User: A lysine on a helix of the CRISPR-associated endonuclease Cas2, from Pseudomonadota, sits ringed by side chains of a nanobody. How do edits to the nanobody affect this interface?

The target: MAALLVTYDLNSPGQRHADLLEFLKKTFAWAKLSESSYAISTNKTPAQVFAQLKPYIDKNDQIYVLTLNRPYIGQGKKAVNDWLEQHL

The starting nanobody: QVQLVESGGGLVQSGDSLRLSCTASGRTSNLPIMGWYRQAPGKRRELVADILSDGSTIYADSVKGRFTISRDNTKDTVYLQMNSLKPEDTAVYYCNAWDYSTREQYWGKGTQVTVSS

A model of the two together, with the target as the first chain:
């Protein structure tokens, strides 16, 4: 299992944004870092995850899938902090 | 800069098989993801299958076990073997490729698949 960051900026979000989030939340263990950034836990590579996200994105959208590794530092909600400690 | 040409569509009966092919041409040096989408009248275009350059595959739930995607990197060609076709598979099927050099998706013009009951 690896932890990945999915971070995005969708130009015309609407239903596509809702569908993307539904997909992420149904498919992976996840933590919400912000409205546009989610950490996920998966055996898939960034390329494989990007291929799964491709149906939800448009040519004008920005999206990246990055591997998350220790060390890290930050602050936020306890549930998110606990998630990061568990999956990184 | 990438052109995709599909072939193999047609009219078939429920239960039949059909094989689609798509050849990429132009500047095709790095296409890590190629695949197929489909769009039925009145519906959104949906992913059918993708194949990555590492050989891994992604299938829509509605086609798992019936469709098989494969890829011949020497010809920049991707195939979709469609078995046990159902009327619900009726759609225009579009070849798709994601080009690492341009960071863009490219689309074919589509090929009609019609499955009669």
């Amino acid at each position: 299992m690896a932890a990945l960051l999915v971070t995005y900026d969708l130009n015309s979000p609407g239903q596509r944004h809702a569908d993307l989030l539904e997909f992420l939340k149904k498919t992976f263990a996840w933590a919400k870092l912000s409205e546009s950034s989610y950490a996920i836990s998966t055996n898939k590579t960034p390329a494989q995850v990007f291929a799964q996200l491709k149906p939800y994105i448009d040519k004008n959208d920005q999206i990246y899938v990055l591997t998350l590794n220790r060390p890290y530092i930050g602050q936020g909600k306890k549930a998110v902090n606990d998630w990061l400690e568990q999956h990184l | 800069q990438v052109q995709l040409v599909e072939s193999g569509g047609g009219l078939v009966q429920s239960g039949d098989s059909l094989r689609l092919s798509c050849t990429a041409s132009g500047r095709t040096s790095n296409l890590p993801i190629m695949g197929w989408y489909r769009q039925a009248p009145g519906k959104r275009r949906e992913l059918v299958a993708d194949i990555l350059s590492d050989g891994s595959t992604i299938y829509a739930d509605s086609v798992k076990g019936r469709f098989t995607i494969s890829r011949d990197n020497t010809k920049d060609t991707v195939y979709l073997q469609m078995n046990s076709l159902k009327p619900e598979d009726t759609a225009v099927y579009y070849c798709n490729a994601w080009d690492y050099s341009t960071r863009e998706q490219y689309w074919g013009k589509g090929t009609q698949v019609t499955v009669s009951s």

Model: Structures and outcomes here are computed, not measured, with each effect inferred from how a model rates the interface. Numbering is sequential along each chain, not by an antibody scheme.

That lysine is the target's Lys54. It forms a salt bridge with the binder's Asp50 and hydrogen bonds with its Tyr37 and Asn96.

User: What does Ile33→Leu + Asp54→Glu + Ile58→Val do?

Model: It is predicted to bind far worse. The binder's Ile33 in CDR1 rests on the target's Phe50, Ala51 and Lys54, and its Ile58 in CDR2 on Ala51 and Gln52. Even conservative swaps may spoil that fit, but the mutant has no reliable pose to inspect.

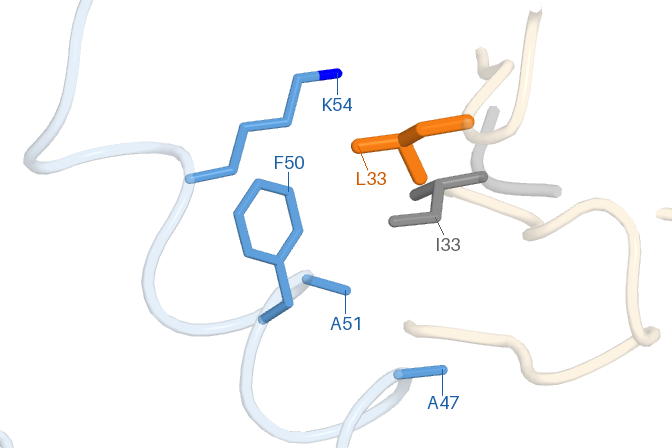
Ile33→Leu near the target's Phe50, Ala51 and Lys54, with the old side chain gray, the new one orange and target residues blue. Dashes in these pictures mark polar contacts in a single prediction; the text counts only contacts that most of the models share.

User: And Ile58→Trp + Gln105→Trp?

Model: The pair is predicted to diminish binding sharply, leaving placement uncertain. Bulky rings may crowd the helix where Ile58 sits and where Gln105, in CDR3, leans on the target's Lys54.

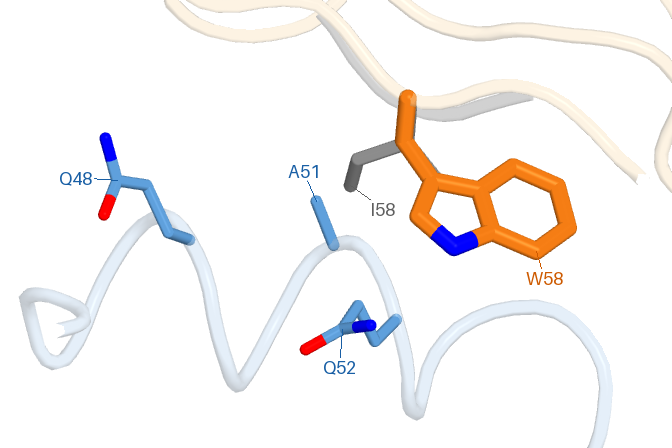
Ile58→Trp, laid onto the starting pose, beside the target's Gln48, Ala51 and Gln52.

User: How about Leu52→Asp + Asp54→Tyr in CDR2?

Model: This mutant is predicted to bind much worse, with no dependable pose. Leu52 covers the target's Ala47, Gln48 and Ala51, a largely nonpolar patch where a charge is plausibly costly.

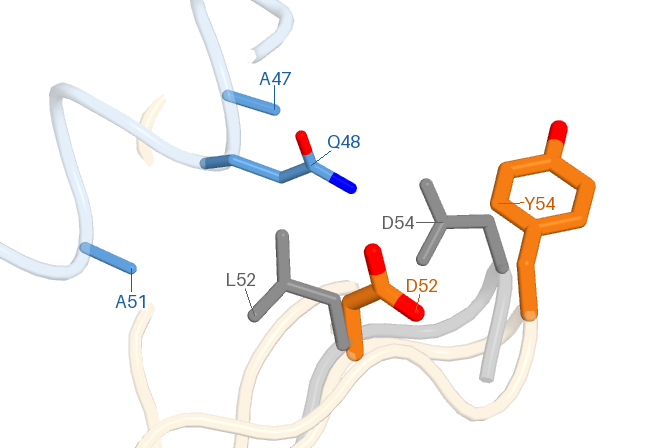
Leu52→Asp + Asp54→Tyr, laid onto the starting pose, near the target's Ala47, Gln48 and Ala51.

User: Leu52→Ile + Asp54→Glu + Ile58→Pro?

Model: These are predicted to diminish binding greatly. The model cannot place the mutant with confidence. Two of the binder's packing residues change shape, and proline may also distort the strand.

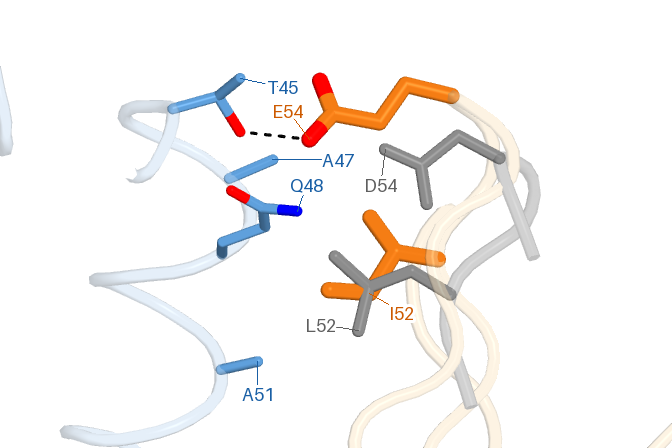
Leu52→Ile + Asp54→Glu near the target's Ala47, Gln48 and Ala51.

User: What about Asp54→Glu + Ser56→Ala + Asn96→Ser?

Model: It is predicted to bind worse, with an unclear pose. Alanine cannot keep Ser56's hydrogen bond to the target's Gln48, and a serine at 96 may fall short of its Lys54. The starting design remains the current lead.

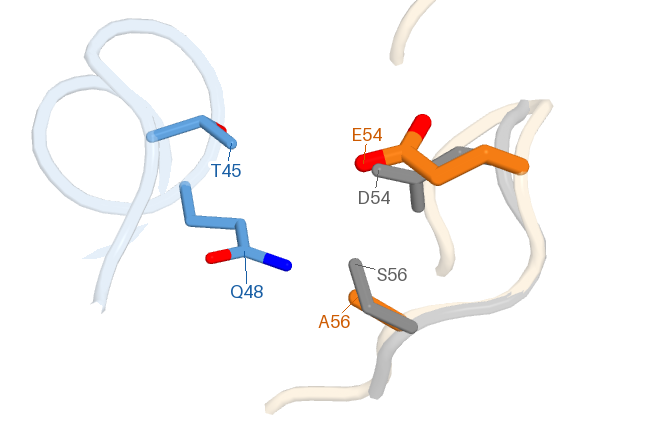
Asp54→Glu + Ser56→Ala near the target's Thr45 and Gln48.

User: Ile33→Gln + Trp98→Tyr + Gln105→Asp?

Model: This set is predicted to boost binding and becomes the current lead. Gln33 trades isoleucine's packing for a hydrogen bond to the backbone of the target's Ala47. Tyr98 in CDR3 keeps a ring against the target's Phe50, and Asp105 gains a salt bridge to Lys54. The binder's Asp50 loses its own bridge to that lysine, and its Tyr37 now bonds to the backbone of Ala51. No single edit can take the credit.

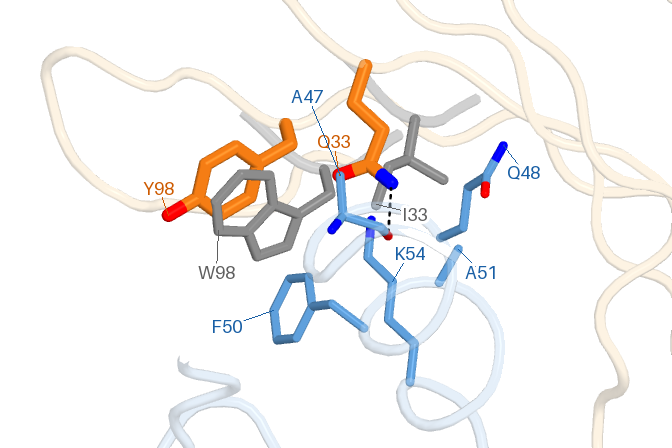
Ile33→Gln + Trp98→Tyr near the target's Ala47, Phe50 and Lys54.

User: From there, Gln33→Phe + Ile58→Leu + Tyr98→Asn?

Model: The mutant is predicted to bind far worse and lacks a trustworthy pose. Phenylalanine cannot make Gln33's hydrogen bond, and asparagine offers no ring to the target's Phe50. Either may matter, as may reshaping Ile58.

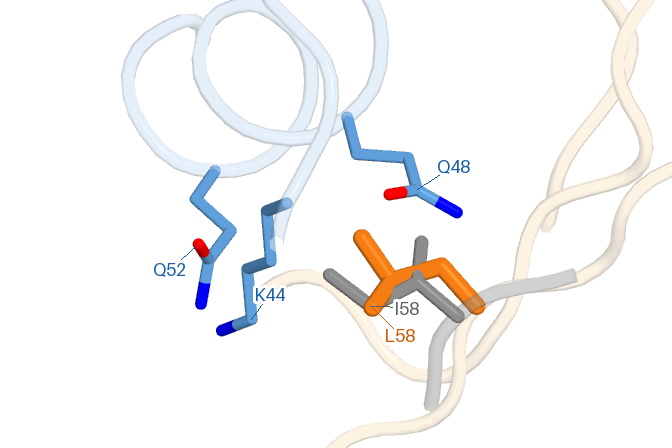
Ile58→Leu near the target's Lys44, Gln48 and Gln52.

User: And Gln33→Leu + Ile58→Tyr?

Model: They are predicted to diminish binding steeply, and the pose is unresolved. Position 33 loses its polar tip, while tyrosine may be too large where Ile58 meets the target's Gln48 and Gln52.

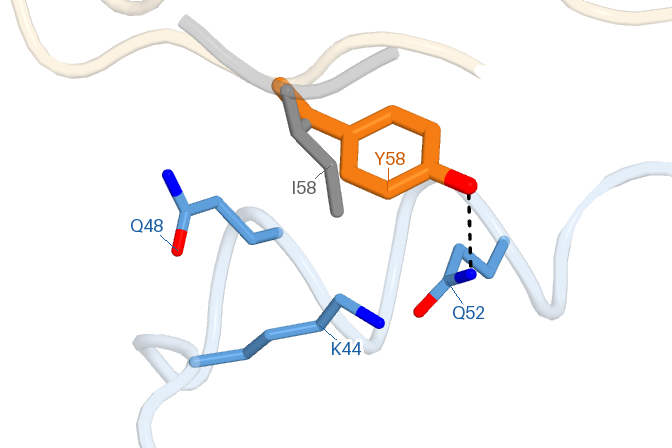
Ile58→Tyr near the target's Lys44, Gln48 and Gln52.

User: What happens with Ser56→Met + Asn96→Gly?

Model: It is predicted to bind much worse, with no convincing placement. The binder's Ser56 now only grazes the target's Gln48, so the likelier cost is at 96, where glycine removes a hydrogen bond to Lys54 and may loosen the base of CDR3.

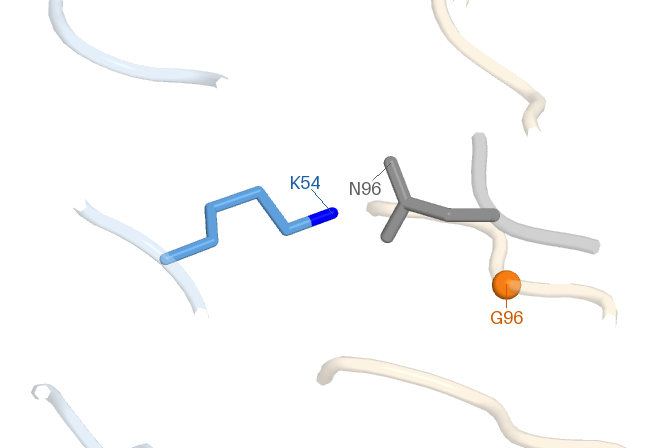
Asn96→Gly beside the target's Lys54.

User: Arg103→Tyr + Glu104→Asp + Asp105→Gln, all in CDR3?

Model: This mutant is predicted to bind better and takes over as the current lead. Positions 103 and 104 previously have no stable contact. Now the pose shifts, Tyr103 lies against the target's Lys59, and Asp104 forms a salt bridge with it. Removing arginine's positive charge near that lysine may help too.

The restored Gln105 gives up aspartate's salt bridge but hydrogen bonds to the backbone of the target's Lys54 and Ile57. The binder's Gln33 switches from Ala47 to Lys54, its Asp50 regains the bridge to Lys54, and its Asp61 pairs with the target's Lys44.

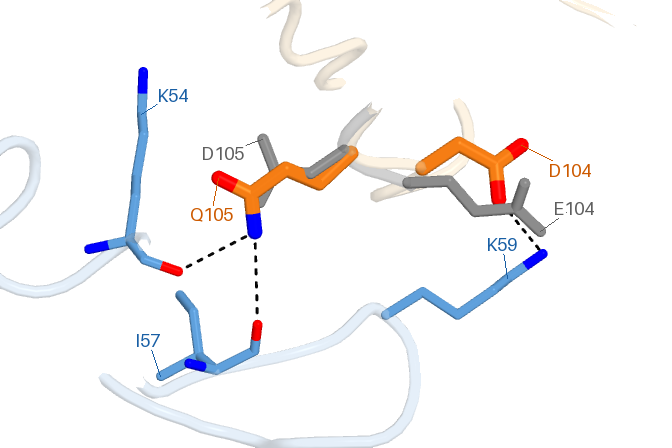
Asp105→Gln + Glu104→Asp near the target's Lys54, Ile57 and Lys59, with the old binder laid onto the new pose.

User: How does Thr28→Ile + Tyr100→Glu fare?

Model: It is predicted to boost binding, so both edits join the current lead. Neither position, in CDR1 and CDR3 respectively, holds a steady contact before or after, so the contacts do not explain the gain.

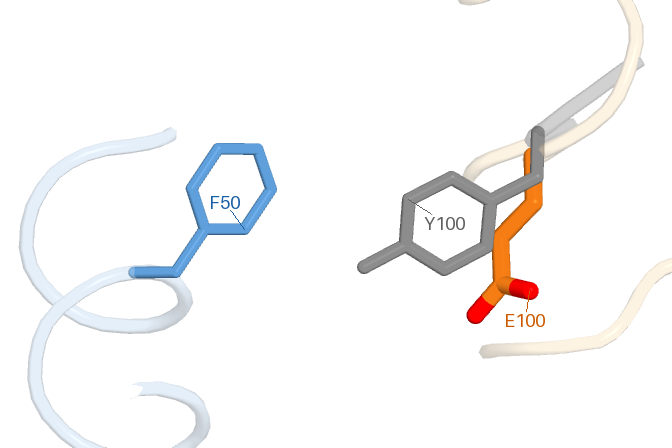
Tyr100→Glu, shown with the target's Phe50.

User: Ile58→Leu + Tyr98→Leu + Tyr103→Asn?

Model: The mutant is predicted to bind far worse. Leu58 still touches the target's Gln48, but Leu98 reaches only Phe50, where tyrosine also covers Lys54, and Asn103 lets go of Lys59. The Gln33 bond to Lys54 and the Asp61 bridge to Lys44 vanish too. A few new contacts elsewhere apparently do not compensate.

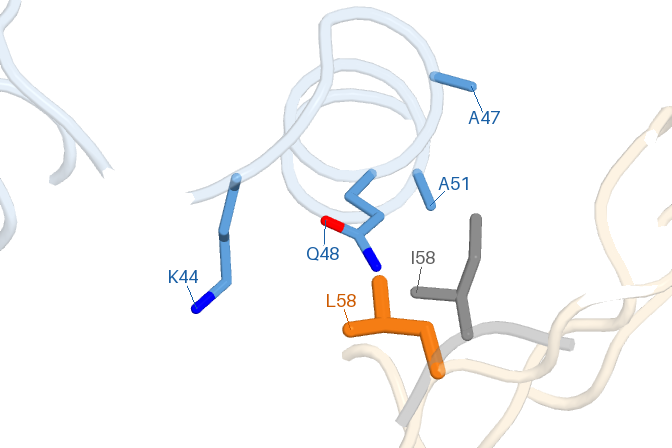
Ile58→Leu near the target's Lys44, Ala47, Gln48 and Ala51.

User: And Asp50→Tyr + Tyr59→Arg + Asp104→Asn?

Model: These are predicted to diminish binding. Tyr50 packs and hydrogen bonds with the target's Lys54, Asn104 merely brushes its Lys59, and the binder's position 59 makes no lasting contact either way. Losing two salt bridges is the likely cost.

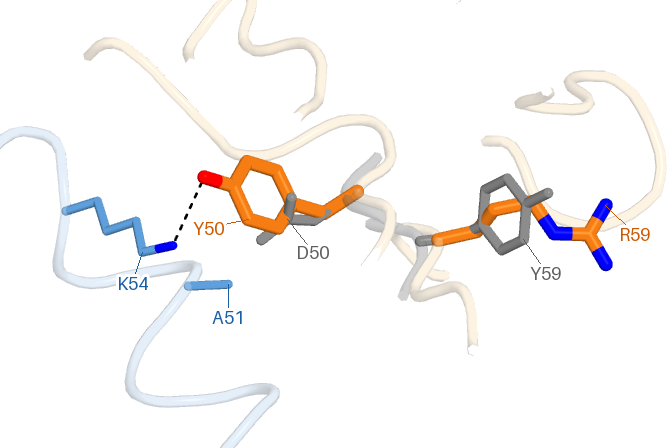
Asp50→Tyr + Tyr59→Arg, shown with the target's Ala51 and Lys54.

User: What about Ile58→Val + Tyr103→Arg + Gln105→Glu?

Model: It is predicted to bind much worse, and its pose is uncertain. Arginine returns a positive charge near the target's Lys59, glutamate cannot donate hydrogen bonds to backbone carbonyls as Gln105 can, and valine has less reach toward the target's Gln48. Any of these could contribute.

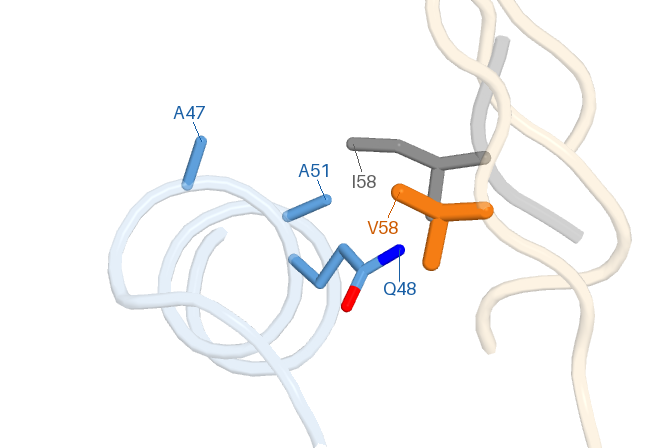
Ile58→Val near the target's Ala47, Gln48 and Ala51.

User: Gln33→Arg + Tyr98→Phe + Tyr103→Asn?

Model: This set is predicted to diminish binding heavily. Arg33 bonds to the backbone of the target's Ala47 but puts a positive charge beside Lys54, glutamine's former partner. Asn103 scarcely reaches Lys59. Phe98 keeps tyrosine's packing, so the other two edits are the stronger suspects.

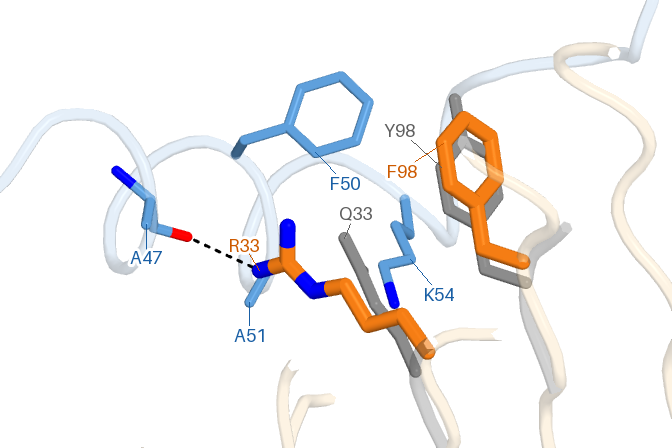
Tyr98→Phe + Gln33→Arg near the target's Ala47, Phe50 and Lys54.

User: Asp50→Asn + Asn96→Ser + Thr102→Arg?

Model: The mutant is predicted to bind far worse, with no credible pose. Asparagine at 50 cannot keep the salt bridge to the target's Lys54, and arginine may repel Lys59, which Thr102 lightly touches. The binder's Asn96 has only a faint contact to lose.

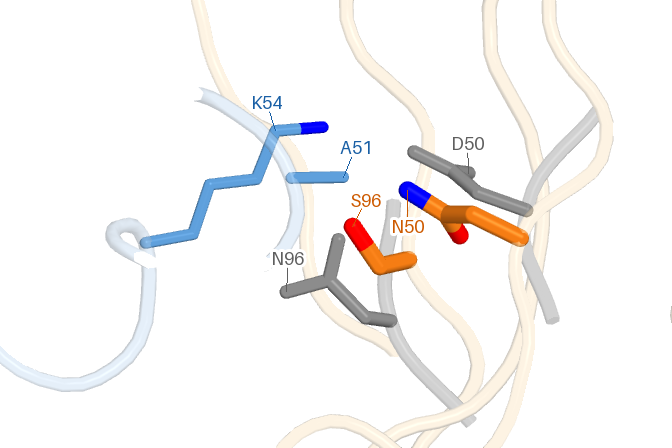
Asp50→Asn + Asn96→Ser near the target's Ala51 and Lys54.

User: Which design comes out best?

Model: The one carrying Thr28→Ile + Ile33→Gln + Trp98→Tyr + Tyr100→Glu + Arg103→Tyr + Glu104→Asp. It is predicted to bind far better than the start, though the modelled interface is only moderately confident.

Its sequence: QVQLVESGGGLVQSGDSLRLSCTASGRISNLPQMGWYRQAPGKRRELVADILSDGSTIYADSVKGRFTISRDNTKDTVYLQMNSLKPEDTAVYYCNAYDESTYDQYWGKGTQVTVSS

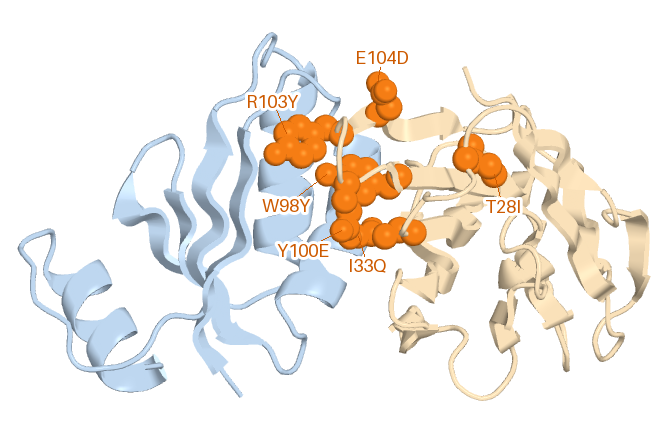
The whole final complex, with the target pale blue, the binder pale orange and side chains that differ from the start as orange spheres.

User: What does this target want from a binder?

Model: The predictions favor acids and polar partners for its lysines, with rings alongside. The target's Lys54 takes the binder's Asp50 and Gln33, with Gln105 bonding to its backbone and Tyr98 spanning it and Phe50. Its Lys59 takes Asp104 and Tyr103. The framework helps too: Asp61 pairs with the target's Lys44, Arg44 with its Asp19 and Glu22, and Tyr37 and Trp107 lie on its Pro55.

The predictions argue against positive charges near Lys54 or Lys59, neutralizing the binder's Asp50 or Asp104, and giving up its Tyr103. They also favor keeping its Ile58 and Asn96, since every mutant replacing either is predicted to bind worse. All these edits come in groups, so each preference is an inference.